Side-chain changes in a minibinder against free methionine-R-sulfoxide reductase

Target, the enzyme from Flavobacteriales: MITHRSILSDIDHILDVPKSEWHSSLTGICKLLQESVSYYNWVGFYFANYTRRSLHLKAFSGLPTEHVEIPFGKGICGQVALSNQNFVVPDVQHQDNYIACDLDVKSELVVPLFVNGKNVGQIDIDSNTINPFTKQDEKLLAAVNSKVAEFIPKTLYILS

Starting binder, 87 residues: SPDLDAAMRELKRYLKTMSRDLQQIFQRANNQGDDELLKLIKRLAEEIRRLIKEGLRLAKQGGNSPEYKRVIRKIKRLERKIKRVLQ

Structure prediction before any mutation:
């Protein structure tokens, strides 16, 4: 059984590289999370552009998404950019799923990523399981975001 | 039914292959700051979703119909397009 401590230890190894490797490191974290937690079916990192007031997908693991840019305030992720709070959607009431049996997104967890107290991005988890997320998932993802915040270059997000 | 099961396995295989390739293109687009490539990725992701959804609908009707086979040909063309962008 893979523990949250072992996940965080593996993330430390993924991040033991120069900051210029941020793309491969963040993608590696997304893949690790997706492979380590059975109900993490899509994992992605968005970063904020406050000049354009939008979130920009910078790394992910899972099925392709059309949501590469999300305006602030739009949808679950866009609301987190404004609220600065975790957002747990236990049941998204899927109406337009491509795959009938195995790949339906049924729930979502979004956790904001802070640098020096500023919301500069977020981690976004889609799950094919209804109501799978607990406070332990929020705690894990906050810890992941804390490690990512110390690693990423300032160029990954745009303030003001 | 065996035809439905086979069709579903086929559609899932195409989805998996195209998703892997599109992930690599996305990595390149972000590494290069290529906004036009990101717009192309968005269109490709939309097209993948549309064609797989159509294939699933048709597979429920038999999984081997001429209409289903036409969708599979469109998926194959999309897969080749994605591979060309990747190279």
């Amino acid at each position: 059984m893979i523990t949250h401590r072992s996940i965080l230890s593996d993330i430390d190894h993924i991040l033991d590289v120069p900051k210029s490797e941020w793309h491969s490191s963040l993608t590696g974290i997304c893949k690790l999370l997706q492979e380590s937690v059975s109900y993490y079916n899509w994992v992605g990192f968005y970063f904020a552009n406050y000049t354009r007031r939008s979130l920009h997908l910078k790394a992910f693991s899972g099925l392709p998404t059309e949501h590469v840019e999300i305006p602030f305030g739009k949808g679950i992720c866009g609301q987190v950019a404004l609220s600065n709070q975790n957002f747990v959607v236990p049941d998204v009431q899927h109406q337009d799923n491509y795959i009938a049996c195995d790949l339906d997104v049924k729930s979502e967890l979004v956790v904001p990523l802070f640098v020096n107290g500023k919301n500069v991005g977020q981690i976004d988890i889609d799950s094919n399981t209804i109501n799978p997320f607990t406070k332990q998932d929020e705690k894990l993802l906050a810890a992941v975001n804390s490690k990512v915040a110390e690693f990423i270059p300032k160029t990954l997000y745009i303030l003001s | 039914s065996p035809d439905l099961d086979a069709a579903m396995r086929e559609l899932k295989r195409y989805l998996k292959t195209m998703s892997r390739d599109l992930q690599q293109i996305f990595q390149r687009a972000n590494n290069q700051g290529d906004d036009e490539l990101l717009k192309l990725i968005k269109r490709l992701a939309e097209e993948i979703r549309r064609l797989i959804k159509e294939g699933l609908r048709l597979a429920k009707q038999g999984g081997n119909s001429p209409e289903y086979k036409r969708v599979i040909r469109k998926i194959k063309r999309l897969e080749r397009k994605i591979k060309r962008v990747l190279q």

In the starting model, two binder helices met the target. Helix 1 ran from target loop residues Leu63 and Pro64, across strand residues Leu57, Lys58 and Phe60, to His23 on a target helix. Helix 2 faced target loops at Pro64, Glu66 and Ile99. All structures and effects on binding were computed, not measured. Each design was made from the running best, initially the starting binder.

1. L38E replaced a helix 2 leucine that only grazed target Val68. Predicted affinity fell. Glu38 formed a salt bridge with target Arg52 and a hydrogen bond to target His56, but lay near target Glu69, and the binder shifted. Charge repulsion and the altered fit may have outweighed the new bonds.

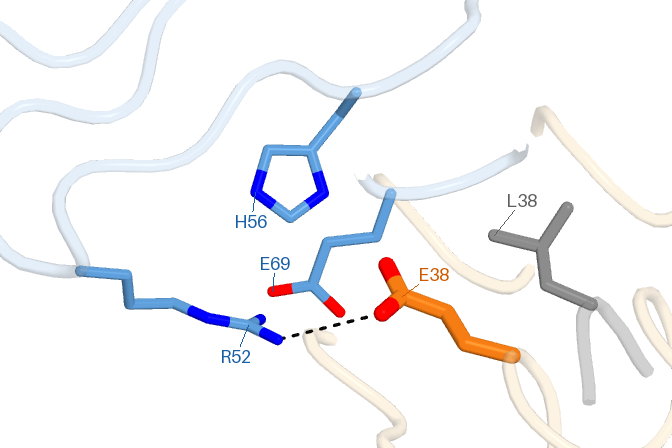
L38E beside target Arg52, His56 and Glu69, with the old side chain gray, the new one orange and target residues blue. Only one of the repeated predictions is pictured each time, with dashes for its possible hydrogen bonds; the text follows the consensus of the predictions, so the two can differ.

2. S19V/Q23W altered helix 1, where Ser19 touched target Leu63 and Pro64, and Gln23 lay against target Phe60 and hydrogen-bonded to its backbone. The design underperformed the start by a wide margin in silico. No reliable binding arrangement emerged. The bulky tryptophan may not have fitted glutamine's place, though neither change was tested alone.

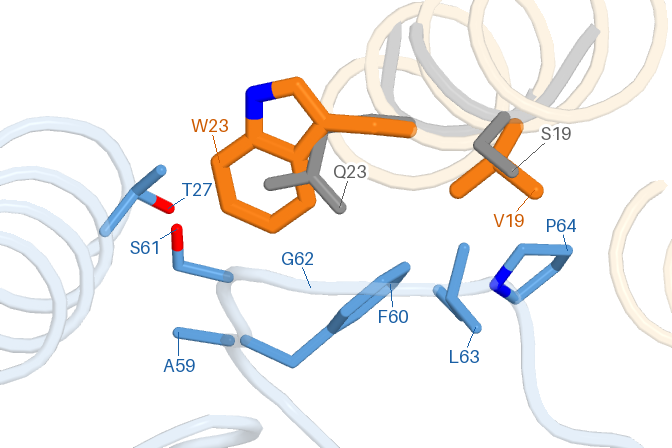
S19V/Q23W laid onto the earlier pose, near target Phe60, Leu63 and Pro64.

3. Q27D/E46K changed both helices: Gln27 had rested against target His23, and Glu46 against the like-charged target Glu66. Predicted affinity rose, and this became the running best. Asp27 added a hydrogen bond to target His23, while Lys46 hardly reached target Glu66. The gain could have come from the new bond, relief of repulsion, or both.

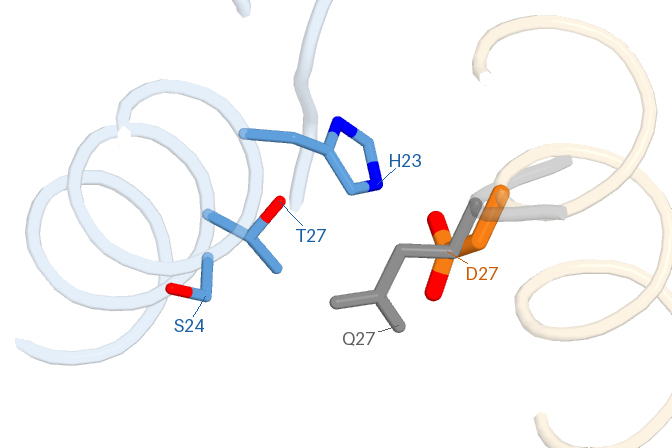
Q27D with target His23, Ser24 and Thr27.

4. K42D reversed the charge of a helix 2 lysine lying against target Glu66. It underperformed the running best in silico. Asp42 touched target Glu66 and Val68, and helix 1 gained contacts, but placing one carboxylate beside another probably cost more than these returned.

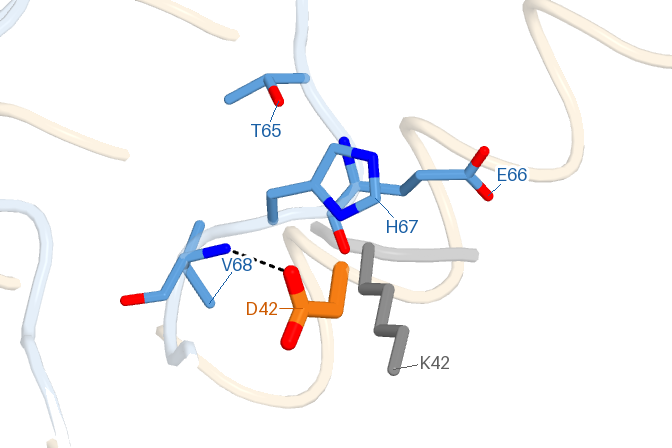
K42D with target Thr65, Glu66, His67 and Val68.

5. S19E/K42A replaced the serine beside target Pro64 and the lysine beside target Glu66. Predicted affinity held steady, and neither change was kept. Glu19 touched target Leu63 and Pro64, and Ala42 still met target Glu66. Unless the changes offset each other, position 42 did not need a positive charge, which suggested that the acid was the problem in design 4.

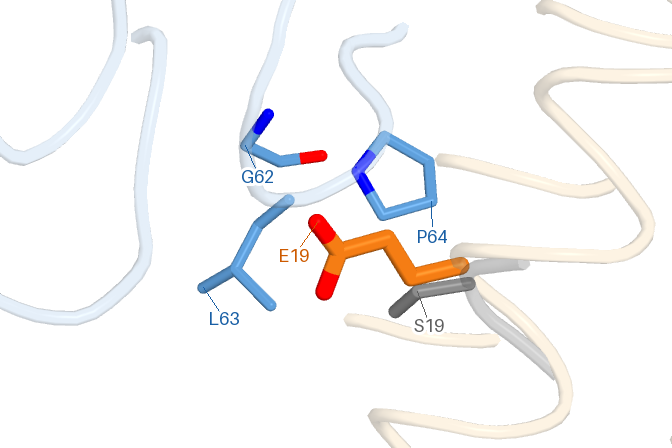
S19E with target Gly62, Leu63 and Pro64.

6. F26Y added a hydroxyl to the helix 1 ring seated on target Leu57, Lys58 and Phe60. Predicted affinity fell sharply. Tyr26 instead met target Val68 and hydrogen-bonded to its backbone, while the binder moved and its Leu56 left target Ile99. The original seat probably could not accommodate a hydroxyl, which needs both room and a polar partner when buried.

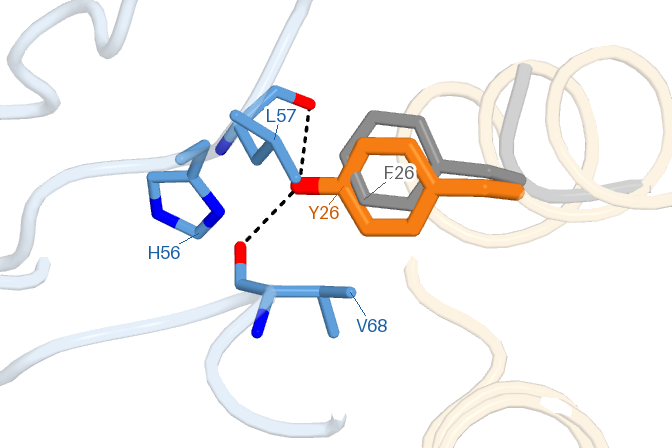
F26Y with target His56, Leu57 and Val68, the old binder laid onto the new pose.

7. L56I exchanged the helix 2 leucine touching target Ile99 for its isomer. The design roughly matched the running best in silico and was set aside. Ile56 touched target Cys101 instead, apparently an even trade of one nonpolar contact for another.

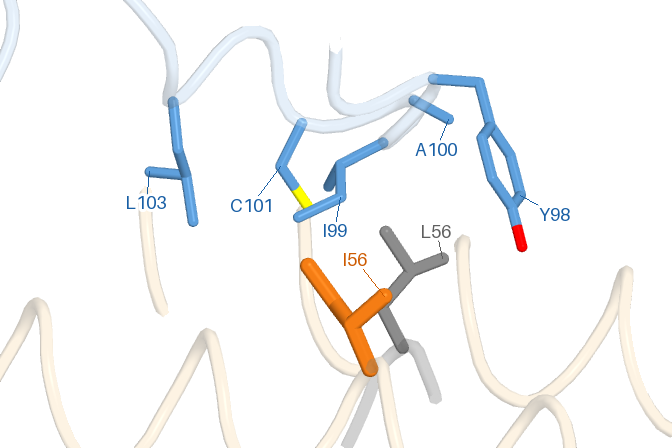
L56I with target Ile99, Cys101 and Leu103.

8. Q23L put a hydrocarbon side chain in place of the glutamine bonded to the backbone of target Phe60. Predicted affinity fell. Leu23 still touched that residue but could not form the hydrogen bond, and the binder shifted. The amide therefore seemed to help hold helix 1 in position on the target strand.

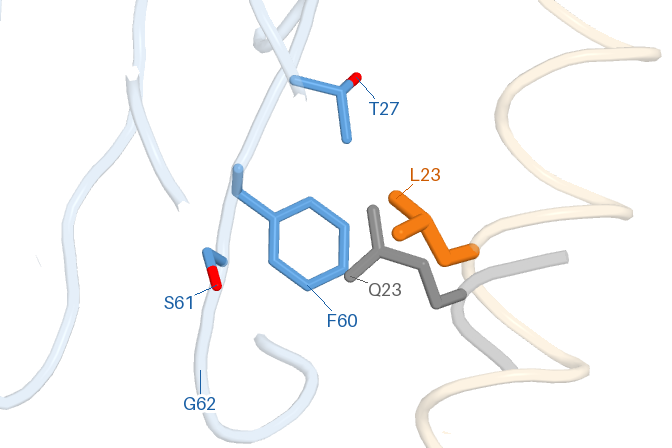
Q23L with target Thr27, Phe60, Ser61 and Gly62.

9. R49P replaced a helix 2 arginine that, in the running best, hydrogen-bonded to the backbone of target Leu103. There was little change in predicted affinity, so arginine stayed. Pro49 only brushed target Leu103, which binder Lys53 now contacted. Proline usually strains a helix, and the contacts did not clearly explain its tolerance here.

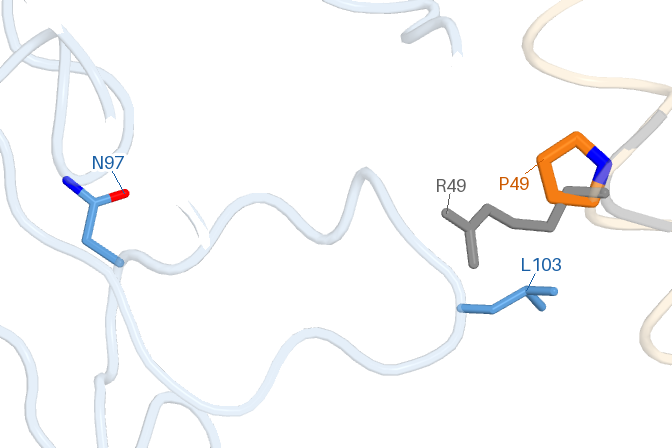
R49P with target Asn97 and Leu103.

10. F26A/K42R removed the ring lying on target Leu57, Lys58 and Phe60, and exchanged the lysine beside target Glu66 for arginine. Predicted affinity fell steeply, and the binder could not be placed with confidence. Losing the ring was the likelier cause, given design 6 and the charge retained at position 42, but the two effects were not separated.

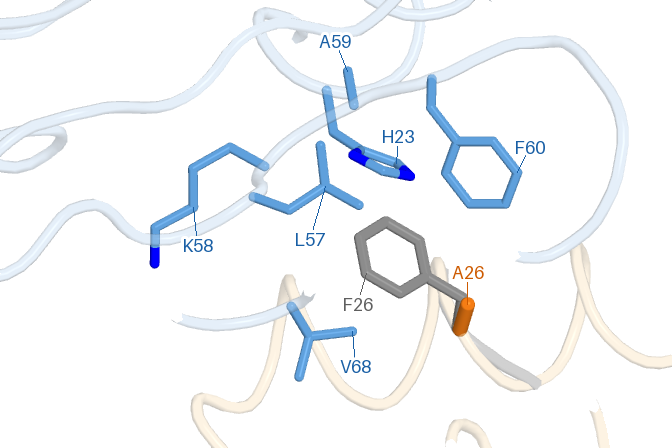
F26A laid onto the earlier pose, near target Leu57, Lys58 and Phe60.

11. K46R/K53L changed two helix 2 lysines, the first just reaching target Glu66 and the second without a lasting target contact. The result was about level in silico, and both lysines were retained. Arg46 formed a salt bridge with target Glu66, and Leu53 met target Ala100 and Leu103. These contacts may have been too exposed to water to add much.

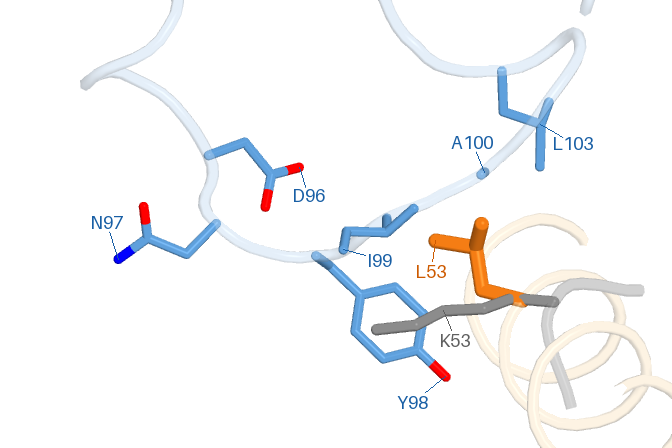
K53L with target Ile99, Ala100 and Leu103.

12. N30D/L56F replaced the helix 1 asparagine against target Lys58 and the leucine against target Ile99. Predicted affinity scarcely moved, and the running best stood. Asp30 made salt bridges with target Arg52 and Lys58 and a hydrogen bond to target His56, while Phe56 had no steady partner. The binder shifted, drawing Ser19 and Leu22 off target Pro64, so gains and losses plausibly cancelled.

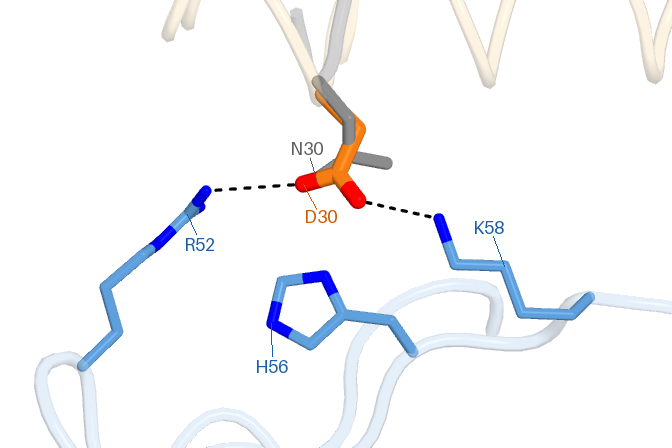
N30D with target Arg52, His56 and Lys58, the old binder laid onto the new pose.

13. Q23F/N30Q changed the glutamine bonded to target Phe60 and the asparagine beside target Lys58. In silico, the pair greatly underperformed the running best. Phe23 spread over target His23, Leu57, Lys58 and Phe60, Gln30 hydrogen-bonded to target His56, and the binder moved. Loss of the backbone bond was a likely contributor, as in design 8, though N30Q could have shared the blame.

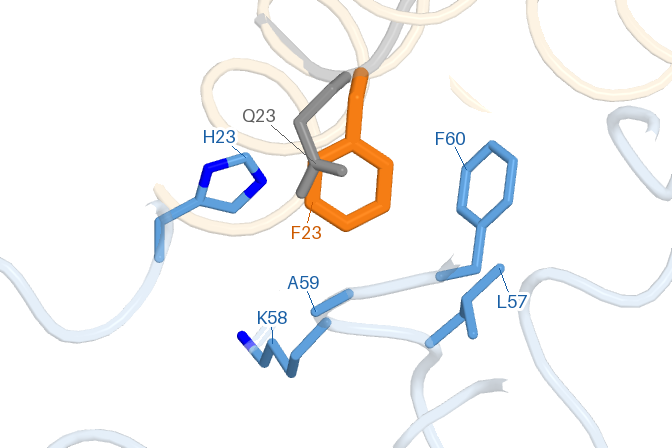
Q23F with target His23, Leu57, Lys58 and Phe60, the old binder laid onto the new pose.

14. N30I put a branched, nonpolar residue in place of the asparagine touching target Lys58. Predicted affinity rose sharply, making this the running best. Ile30 reached target Trp22 and His23 as well as Lys58, and binder Lys42 and Lys46 gained loop contacts. Isoleucine probably covered the two target rings better than a small polar side chain could.

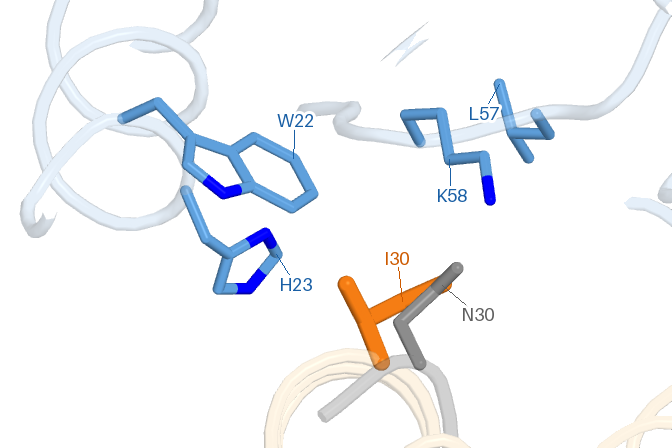
N30I with target Trp22, His23, Leu57 and Lys58.

15. I41F enlarged a helix 2 residue that had no persistent contact with the target. The design outperformed the running best in silico and took its place. Phe41 met target Phe60, Pro64 and Val68, and binder Leu38 also settled against target Val68. The longer side chain likely filled a hydrophobic gap that isoleucine could not reach.

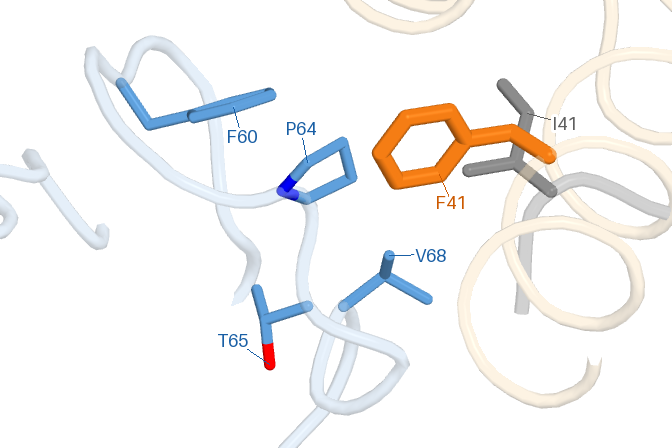
I41F with target Phe60, Pro64, Thr65 and Val68.

16. R49H replaced an arginine that by now hydrogen-bonded to the backbone of target Leu63 and Pro64 and formed a salt bridge with target Asp102. Predicted affinity was essentially unchanged, and the change was not kept. His49 retained the bond to target Pro64 and leaned on target Leu63. Together with design 9, this suggested that arginine's polar contacts contributed little.

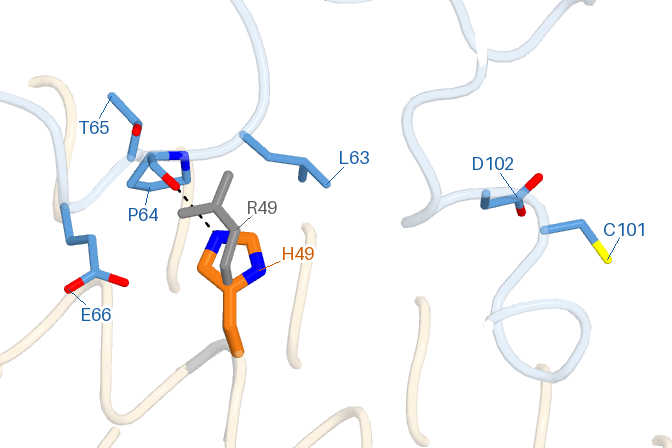
R49H with target Leu63, Pro64 and Asp102.

The best overall was design 15, carrying Q27D/N30I/I41F/E46K. It far outperformed the start in silico, and its interface was predicted with confidence.

Final binder: SPDLDAAMRELKRYLKTMSRDLQQIFDRAINQGDDELLKLFKRLAKEIRRLIKEGLRLAKQGGNSPEYKRVIRKIKRLERKIKRVLQ

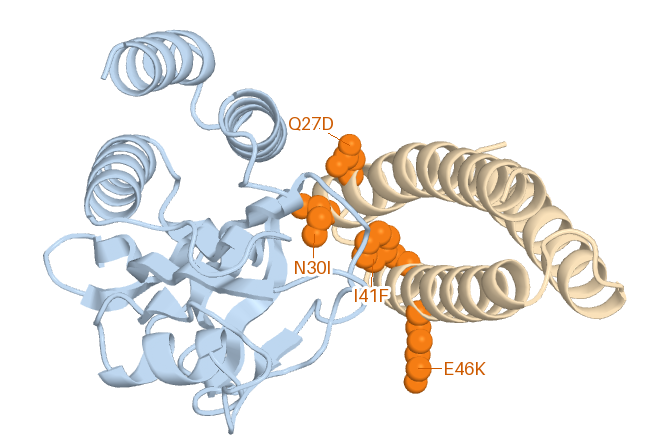
The final complex, with the target pale blue, the binder pale orange and side chains that differ from the start as orange spheres.

On helix 1, the predictions favored phenylalanine at position 26 against target Leu57, Lys58 and Phe60, glutamine at 23 to bond with the backbone of target Phe60, and nonpolar isoleucine at 30 over target Trp22 and His23. On helix 2, they favored phenylalanine at 41 to reach target Phe60, Pro64 and Val68. Binder Asp27 and Lys46 were favored as a pair, one bonding to target His23 and the other replacing an acid near target Glu66.

Binder positions 49 and 56 tolerated the replacements tried, and extra salt bridges brought no evident gain. The predictions argued against acids at binder positions 38 and 42, against adding a hydroxyl to Phe26 or, probably, removing its ring, and against trading Gln23 for a hydrophobic side chain.